A tyrosine on a β-strand was the most distinctive residue of the site, presenting an aromatic face between a helix and a charged loop. The target was a phage protein from unclassified Ounavirinae, possibly a single domain of it, and the binder was a 115-residue nanobody. Every structure and effect described here was computed, and none was confirmed by experiment.

Target: MLSATEARLKSKAILESKYLGLQSEMQMSIDKAIENGDMTASIYGNFSSQGILHIEKVYTEAGYKVTKNSDLRGEKTITVNW

Starting nanobody: QVQLQESGGGLVQPGGSLRLSCAASGSISRILAMGWYRQPPGKQREWVATIYQFGSTDYADSVKGRFAISRDNAKNTVYLQMNDLKPEDTAVYYCNAKTRDGESWGQGTQVTVSS

Folding the sequences together gives this model.
Amino acid sequence: MLSATEARLKSKAILESKYLGLQSEMQMSIDKAIENGDMTASIYGNFSSQGILHIEKVYTEAGYKVTKNSDLRGEKTITVNW
Amino acid sequence: QVQLQESGGGLVQPGGSLRLSCAASGSISRILAMGWYRQPPGKQREWVATIYQFGSTDYADSVKGRFAISRDNAKNTVYLQMNDLKPEDTAVYYCNAKTRDGESWGQGTQVTVSS
């Protein structure tokens, strides 16, 4: 029988693996911005609310200012500034 | 500012194919996604396909398996290959580019699928 603590740990590991790709996209966008001499980078797509929260937490903790918006189609832009 | 120029529309018979092109110019480094929308006669503009900045694609259900979006980065041009065309695909097709500050639209190209 799985304990509640074990269930939470397994759920967290699955969520973290789900968002590795999203974080990789943001990192590629940051790298492209750095190459262009910019201090702003964005990604755009149909992201889940949990994915958006994950990126916001990770990049805020790393010292970025994170903003978000939605278009009329419901797709999201996540923007970081440094 | 991003400027978009579509080409490739025309008249085609059912079952036929067309390839639309959309050349982007201006501040193209700011583009997060490019895509195609269409406006059928008497209907609202509807989304068709998107290609995102790192190459992933997405399609409306009505065109999956028949349409393919692609990009030539050297030419800053996005293509929509339309196969197995049906009368229902008749519309003005618009190219769209998304940046974090908003969207840019082309002037549209007419696609007519008729006998």

Numbering ran sequentially along each chain, without an antibody numbering scheme. Initially, binder Leu32, Ala33, Tyr52 and Lys98 surrounded target Tyr44, while binder Phe54 lay against the helix. Each variant was made from, and compared with, the best design so far, called the baseline.

According to the prediction, p.Ala33Ile, p.Tyr52Val and p.Lys98Tyr made the binder much worse at holding the target. The original residues, one from each CDR, had all packed against target Tyr44. No reliable pose emerged, perhaps because so much of that ring's surroundings changed at once.

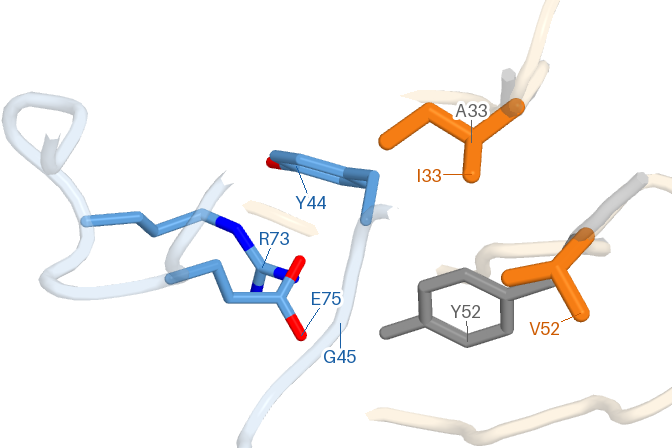
Edits p.Tyr52Val and p.Ala33Ile, overlaid on the earlier pose near target Tyr44 and Glu75, with old side chains gray, new ones orange and target residues blue. Each close-up shows one of several predicted models, with close polar atoms joined by dashes; the text counts only contacts that most of the models share.

The computed outcome of p.Leu32Phe, p.Tyr52Gly and p.Phe54Leu was a strongly destabilized complex, with no dependable arrangement. Glycine could supply neither the packing of binder Tyr52 against target Tyr44 and Gly45 nor its hydrogen bond to target Glu75.

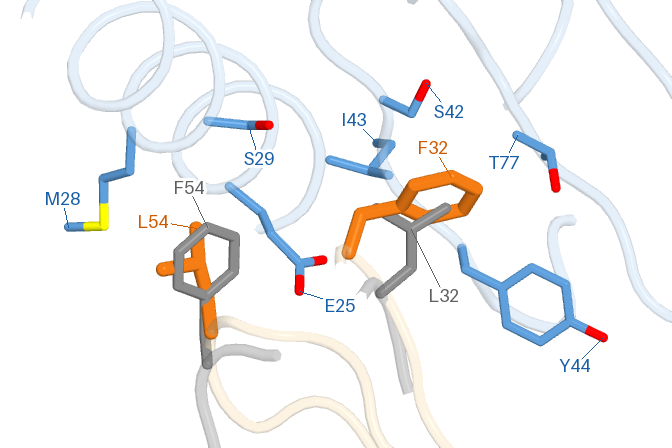
Edits p.Phe54Leu and p.Leu32Phe near target Met28 and Tyr44.

When p.Thr50Asn, p.Tyr52Arg and p.Phe54Leu were applied to CDR2, predicted binding fell sharply. Binder Phe54 had covered target Glu25, Met28 and Ser29, and leucine offered this helix a smaller surface. The pose was too uncertain to show whether arginine reached an acidic partner.

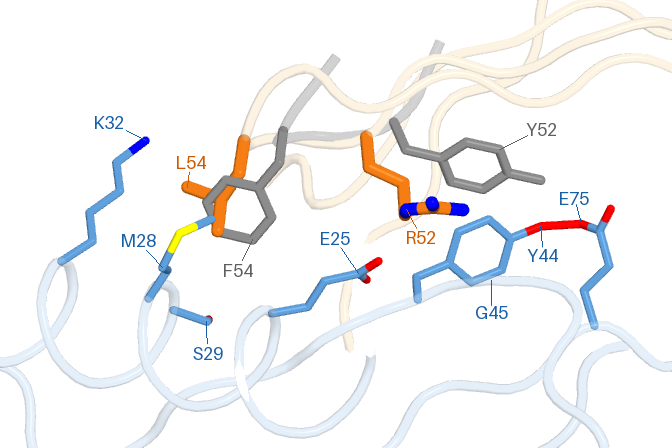
Edits p.Tyr52Arg and p.Phe54Leu near target Glu25, Met28 and Tyr44.

Following p.Tyr52Met, p.Phe54Arg and p.Arg100Gln, the modelled complex was far less stable and its geometry unresolved. Both CDR2 rings were gone, a charge replaced the one beside hydrophobic target Met28, and the CDR3 side chain that had rested on target Thr40 was shorter.

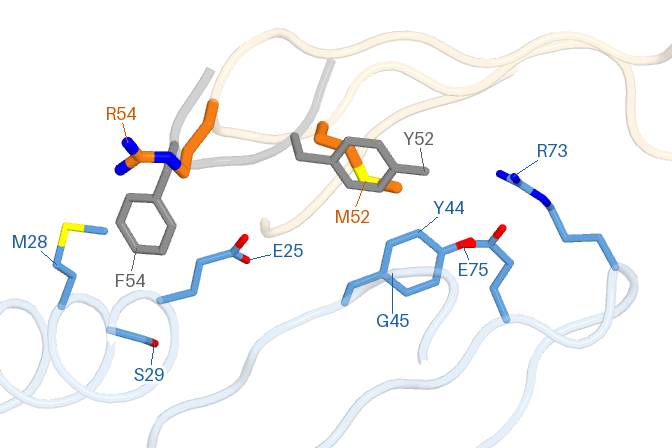
Edits p.Tyr52Met and p.Phe54Arg near target Met28 and Tyr44.

The prediction for p.Thr50Asn with p.Gln53Ile was a much poorer hold on the target, without a trustworthy pose. Binder Thr50 had only grazed target Arg73, and binder Gln53 had only brushed target Ser29 and the Tyr44 strand. Such light contacts did not explain the loss.

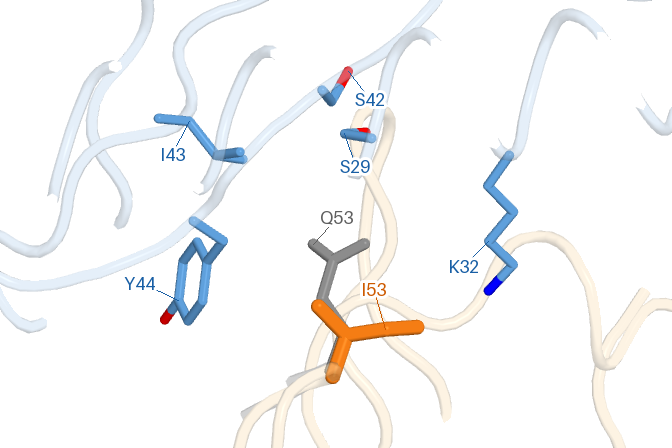
Edit p.Gln53Ile, overlaid on the earlier pose near target Ser29 and Ser42.

Together, p.Leu32Phe, p.Ala33Ser and p.Phe54Trp greatly destabilized the predicted complex. Larger rings may have crowded the target's strand and helix, while serine added polarity beside target Tyr44. Without a credible pose, these remained conjectures.

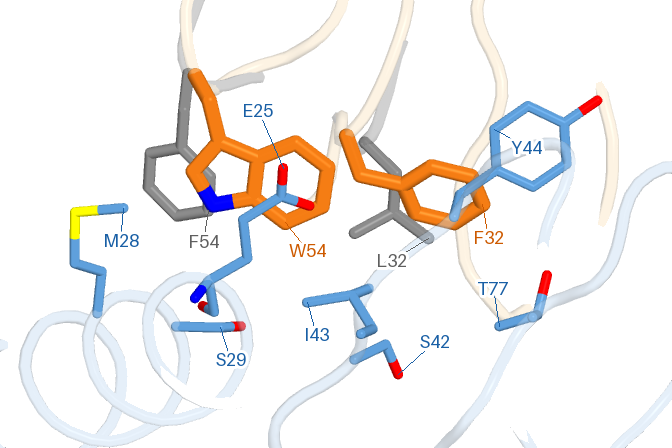
Edits p.Phe54Trp and p.Leu32Phe, overlaid on the earlier pose near target Met28 and Tyr44.

With p.Tyr52Met and p.Lys98Leu, computed binding dropped steeply, and the binder had no clear placement. Both side chains had flanked target Tyr44. Their replacements could still offer hydrophobic packing but lacked polar tips, suggesting that packing alone was insufficient.

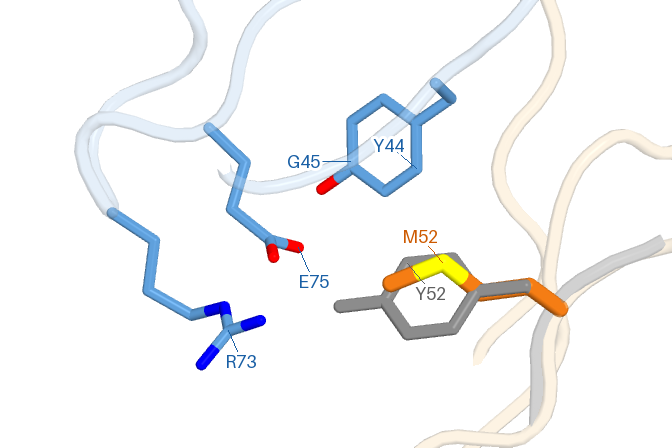
Edit p.Tyr52Met, overlaid on the earlier pose near target Tyr44 and Glu75.

After p.Asp58Arg and p.Arg100Pro, the modelled complex was more stable. Binder Asp58 had made no lasting contact, whereas arginine formed a salt bridge with target Glu75 and packed on target Asn46, despite the like charge of target Arg73 nearby. Proline traded target Thr40 for Ser42 and may have stiffened CDR3. Both edits entered the baseline.

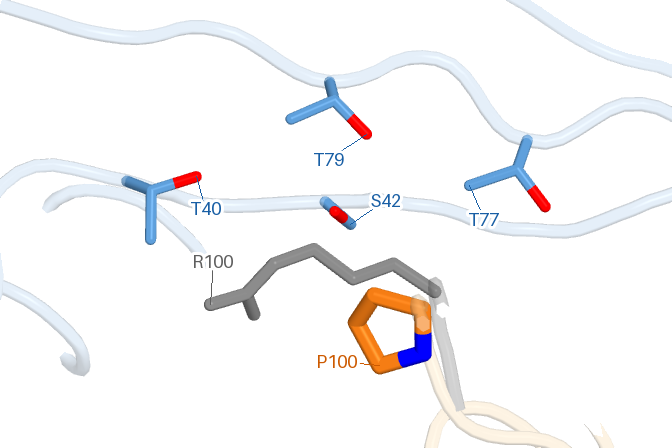
Edit p.Arg100Pro near target Thr40 and Ser42.

According to the prediction, p.Arg30Leu and p.Leu32Pro left the binder much worse at holding the target, with no reliable pose. In CDR1, Arg30 had lacked a steady partner, while Leu32 had packed against target Ser42 and Tyr44. Which edit mattered was unclear.

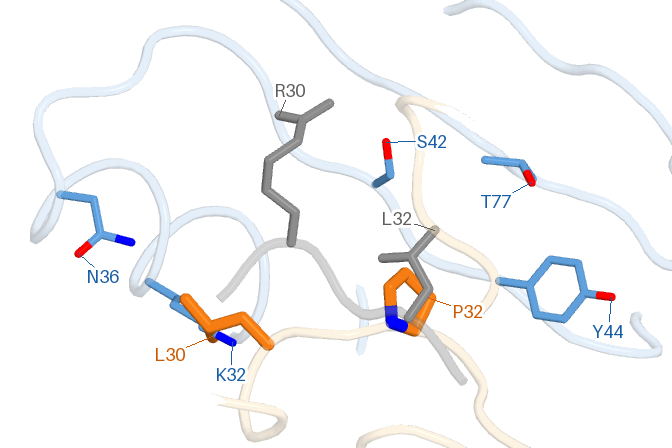
Edits p.Leu32Pro and p.Arg30Leu, overlaid on the earlier pose near target Lys32 and Tyr44.

The computed outcome of p.Ser56Thr and p.Pro100Arg was severe destabilization and an undetermined pose. Binder Ser56 had no persistent contact, so losing the proline against target Ser42 seemed the likelier cause, although it was not tested alone.

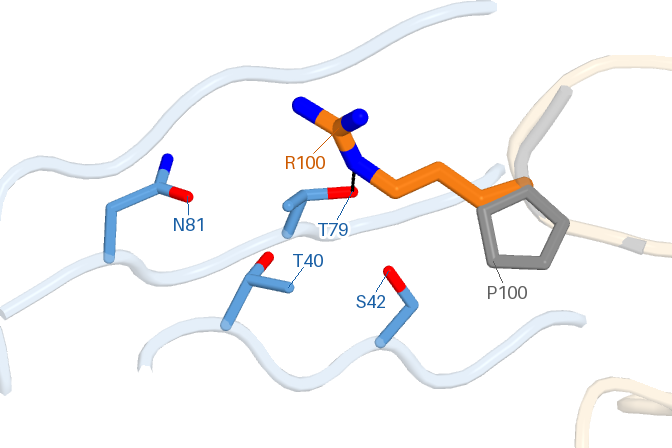
Edit p.Pro100Arg near target Thr40 and Ser42.

When p.Leu32Pro, p.Tyr52Lys and p.Ser56Thr were applied, predicted binding rose. The pose shifted, and binder Lys52 exchanged the tyrosine's packing and hydrogen bond to target Glu75 for a salt bridge with target Glu25 and a hydrogen bond to the Tyr44 backbone. Binder Pro32 packed on target Ser42 and Ile43, while binder Thr56 made no steady contact. Binder Arg30, Tyr37 and Gln53 gained target Asp38, Leu72 and Ser29, respectively, although some contacts elsewhere were lost. All three edits were kept. Pro32 and Thr56 had each appeared in a rejected variant, so context evidently mattered.

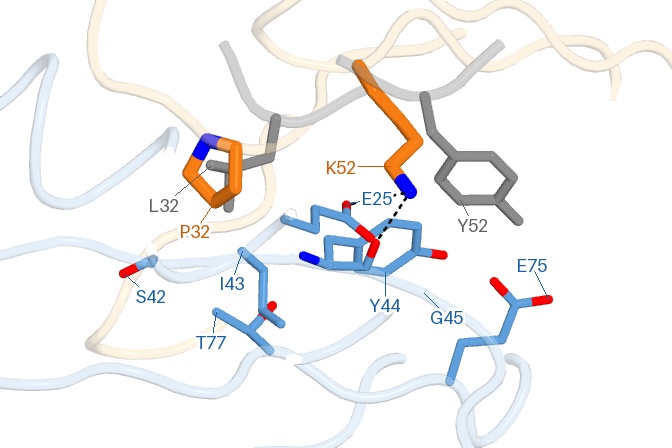
Edits p.Tyr52Lys and p.Leu32Pro near target Glu25, Ile43 and Tyr44.

Following p.Ile28Val, p.Pro32Leu and p.Lys52Tyr, the modelled complex was much less stable. The pose moved again, restoring the old leucine and tyrosine contacts but losing the salt bridges to target Glu25 and Asp38. Binder position 28 stayed off the interface, so this near-reversal supported Pro32 and Lys52 as a pair.

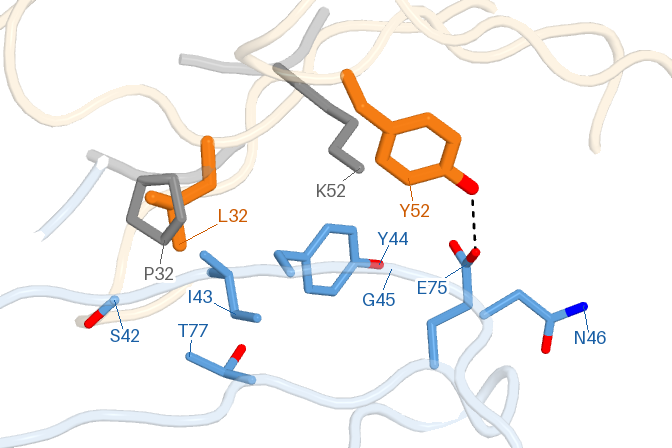
Edits p.Lys52Tyr and p.Pro32Leu near target Tyr44 and Glu75.

In the prediction, p.Phe54Val and p.Lys98Ile made the binder far poorer at holding the target. Valine no longer reached target Met28 and Ser29. Isoleucine packed on target Tyr44 and Thr77 but forfeited the salt bridge that lysine had by then formed with target Asp71. Hydrogen bonds to target Ser29 and Asn69 also disappeared.

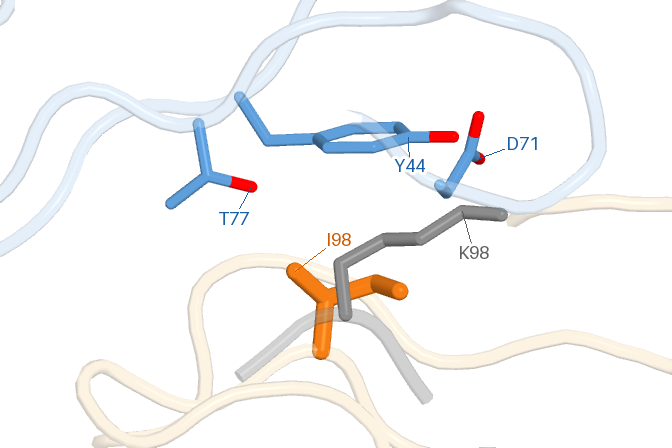
Edit p.Lys98Ile near target Tyr44, Asp71 and Thr77.

Combining p.Arg30Met, p.Pro100Ile and p.Gly102Val strongly destabilized the computed complex, leaving no convincing pose. Methionine could not replace the salt bridge to target Asp38. Two β-branched residues may also have distorted CDR3, where Pro100 had packed on target Thr79 and bonded through its backbone to target Asn69.

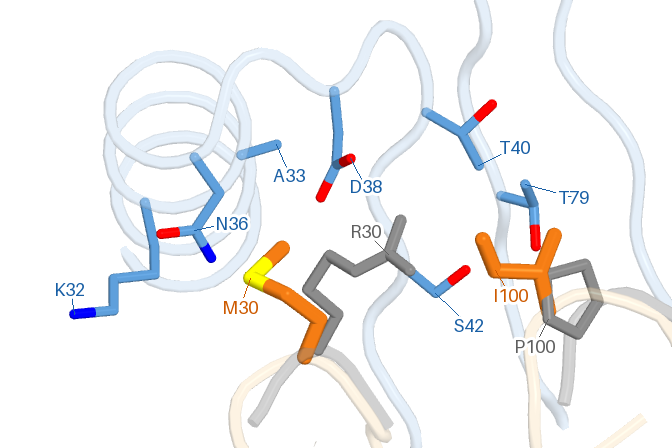
Edits p.Arg30Met and p.Pro100Ile near target Asp38 and Thr79.

With p.Pro32Leu, p.Phe54Met and p.Pro100Arg, predicted binding declined steeply and the placement became uncertain. Two prolines resting on the target's strands and the ring against its helix all gave way to more flexible side chains, plausibly loosening the fit.

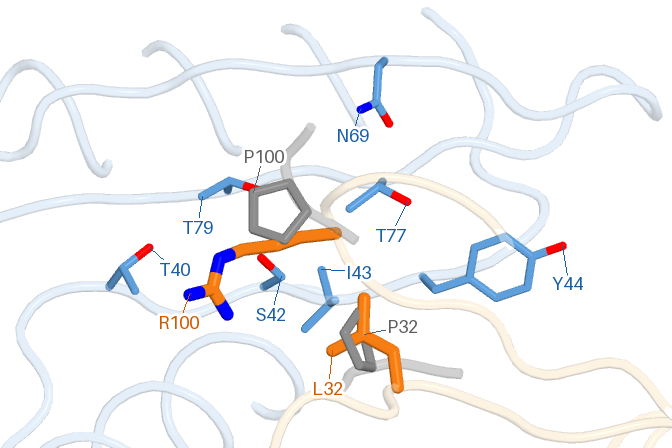
Edits p.Pro100Arg and p.Pro32Leu near target Ser42, Ile43 and Thr79.

After p.Lys98Arg, p.Pro100Ser and p.Asp101Asn, the modelled complex was far less stable. Arginine gained hydrogen bonds to target Asn69, Thr77 and the Ser70 backbone but lost the Asp71 salt bridge. Serine preserved the proline's contacts, asparagine made no steady ones, and binder Tyr37 and Glu103 released target Leu72. The added hydrogen bonds apparently did not compensate.

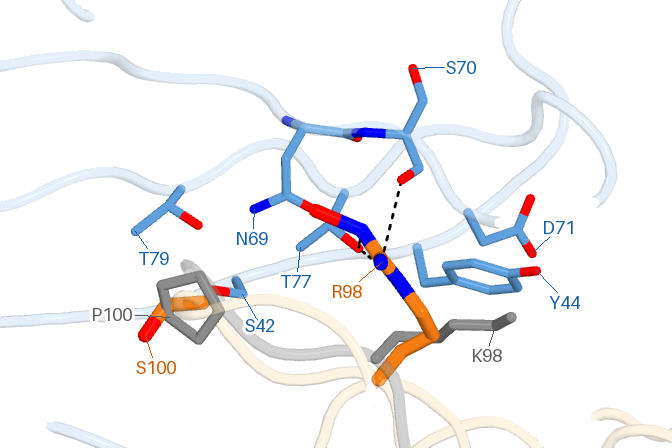
Edits p.Lys98Arg and p.Pro100Ser near target Asn69, Asp71 and Thr79.

According to the prediction, p.Ile28Val, p.Arg30Phe and p.Met34Thr made the binder better at holding the target. Phenylalanine gave up the salt bridge but packed across target Asp38 and Thr40, and binder Gln53 gained a hydrogen bond to the target Ser42 backbone. The broad ring may have helped, although Val28 and Thr34, neither in steady contact, could have reshaped CDR1. All three edits joined the baseline.

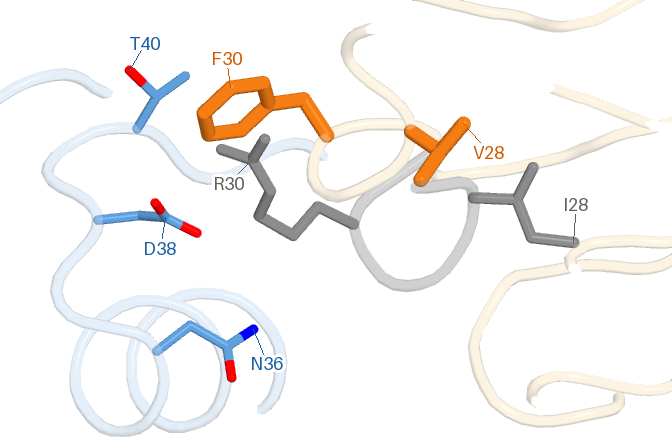
Edits p.Arg30Phe and p.Ile28Val near target Asp38 and Thr40.

The computed outcome of p.Thr50Trp and p.Lys52Asn was a greatly destabilized complex with no reliable pose. Short, neutral asparagine could not reproduce the salt bridge to target Glu25, and tryptophan may have crowded target Tyr44, which threonine had only brushed.

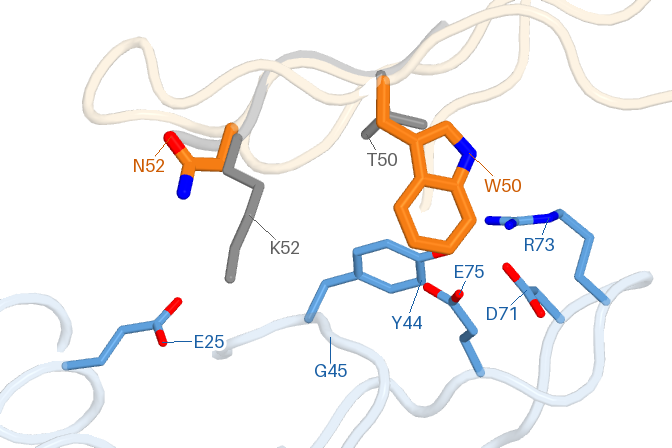
Edits p.Lys52Asn and p.Thr50Trp, overlaid on the earlier pose near target Glu25 and Tyr44.

The best design carried p.Ile28Val, p.Arg30Phe, p.Leu32Pro, p.Met34Thr, p.Tyr52Lys, p.Ser56Thr, p.Asp58Arg and p.Arg100Pro. It was predicted to bind far better than the starting nanobody, through a confidently modelled interface.

Final nanobody: QVQLQESGGGLVQPGGSLRLSCAASGSVSFIPATGWYRQPPGKQREWVATIKQFGTTRYADSVKGRFAISRDNAKNTVYLQMNDLKPEDTAVYYCNAKTPDGESWGQGTQVTVSS

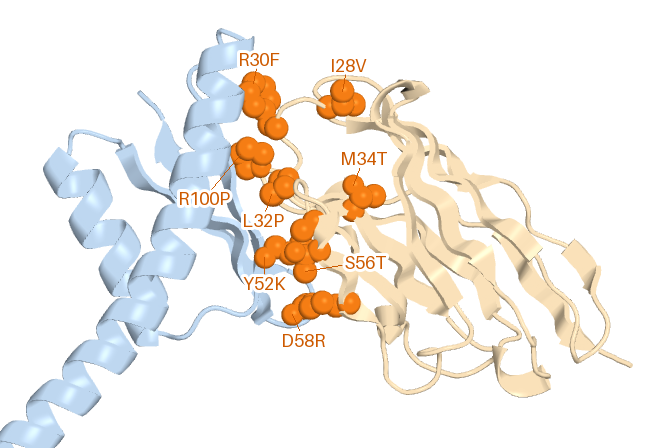
The final complex, with the target pale blue, the binder pale orange and side chains differing from the start shown as orange spheres.

Overall, the predictions favored compact packing around target Tyr44, ringed by salt bridges. Binder Pro32 and Ala33 lay against that tyrosine, while binder Lys52, Arg58 and Lys98 paired with target Glu25, Glu75 and Asp71, respectively. Aromatic rings suited the edges, with binder Phe54 on the helix and binder Phe30 over target Asp38 and Thr40. Binder Gln53 supplied hydrogen bonds, Pro100 held CDR3 against target Asn69 and Thr79, and framework Tyr37, Trp47 and Trp105 covered target Leu72 and Arg73.

The predictions disfavored variants that replaced binder Phe54, Lys98 or Pro100, enlarged Thr50, or removed Lys52 once it was established. Positive charge alone was no guarantee, since variants with arginine at position 52 or 98 fared poorly. Because edits always came in groups, these preferences applied most securely to the combinations tested.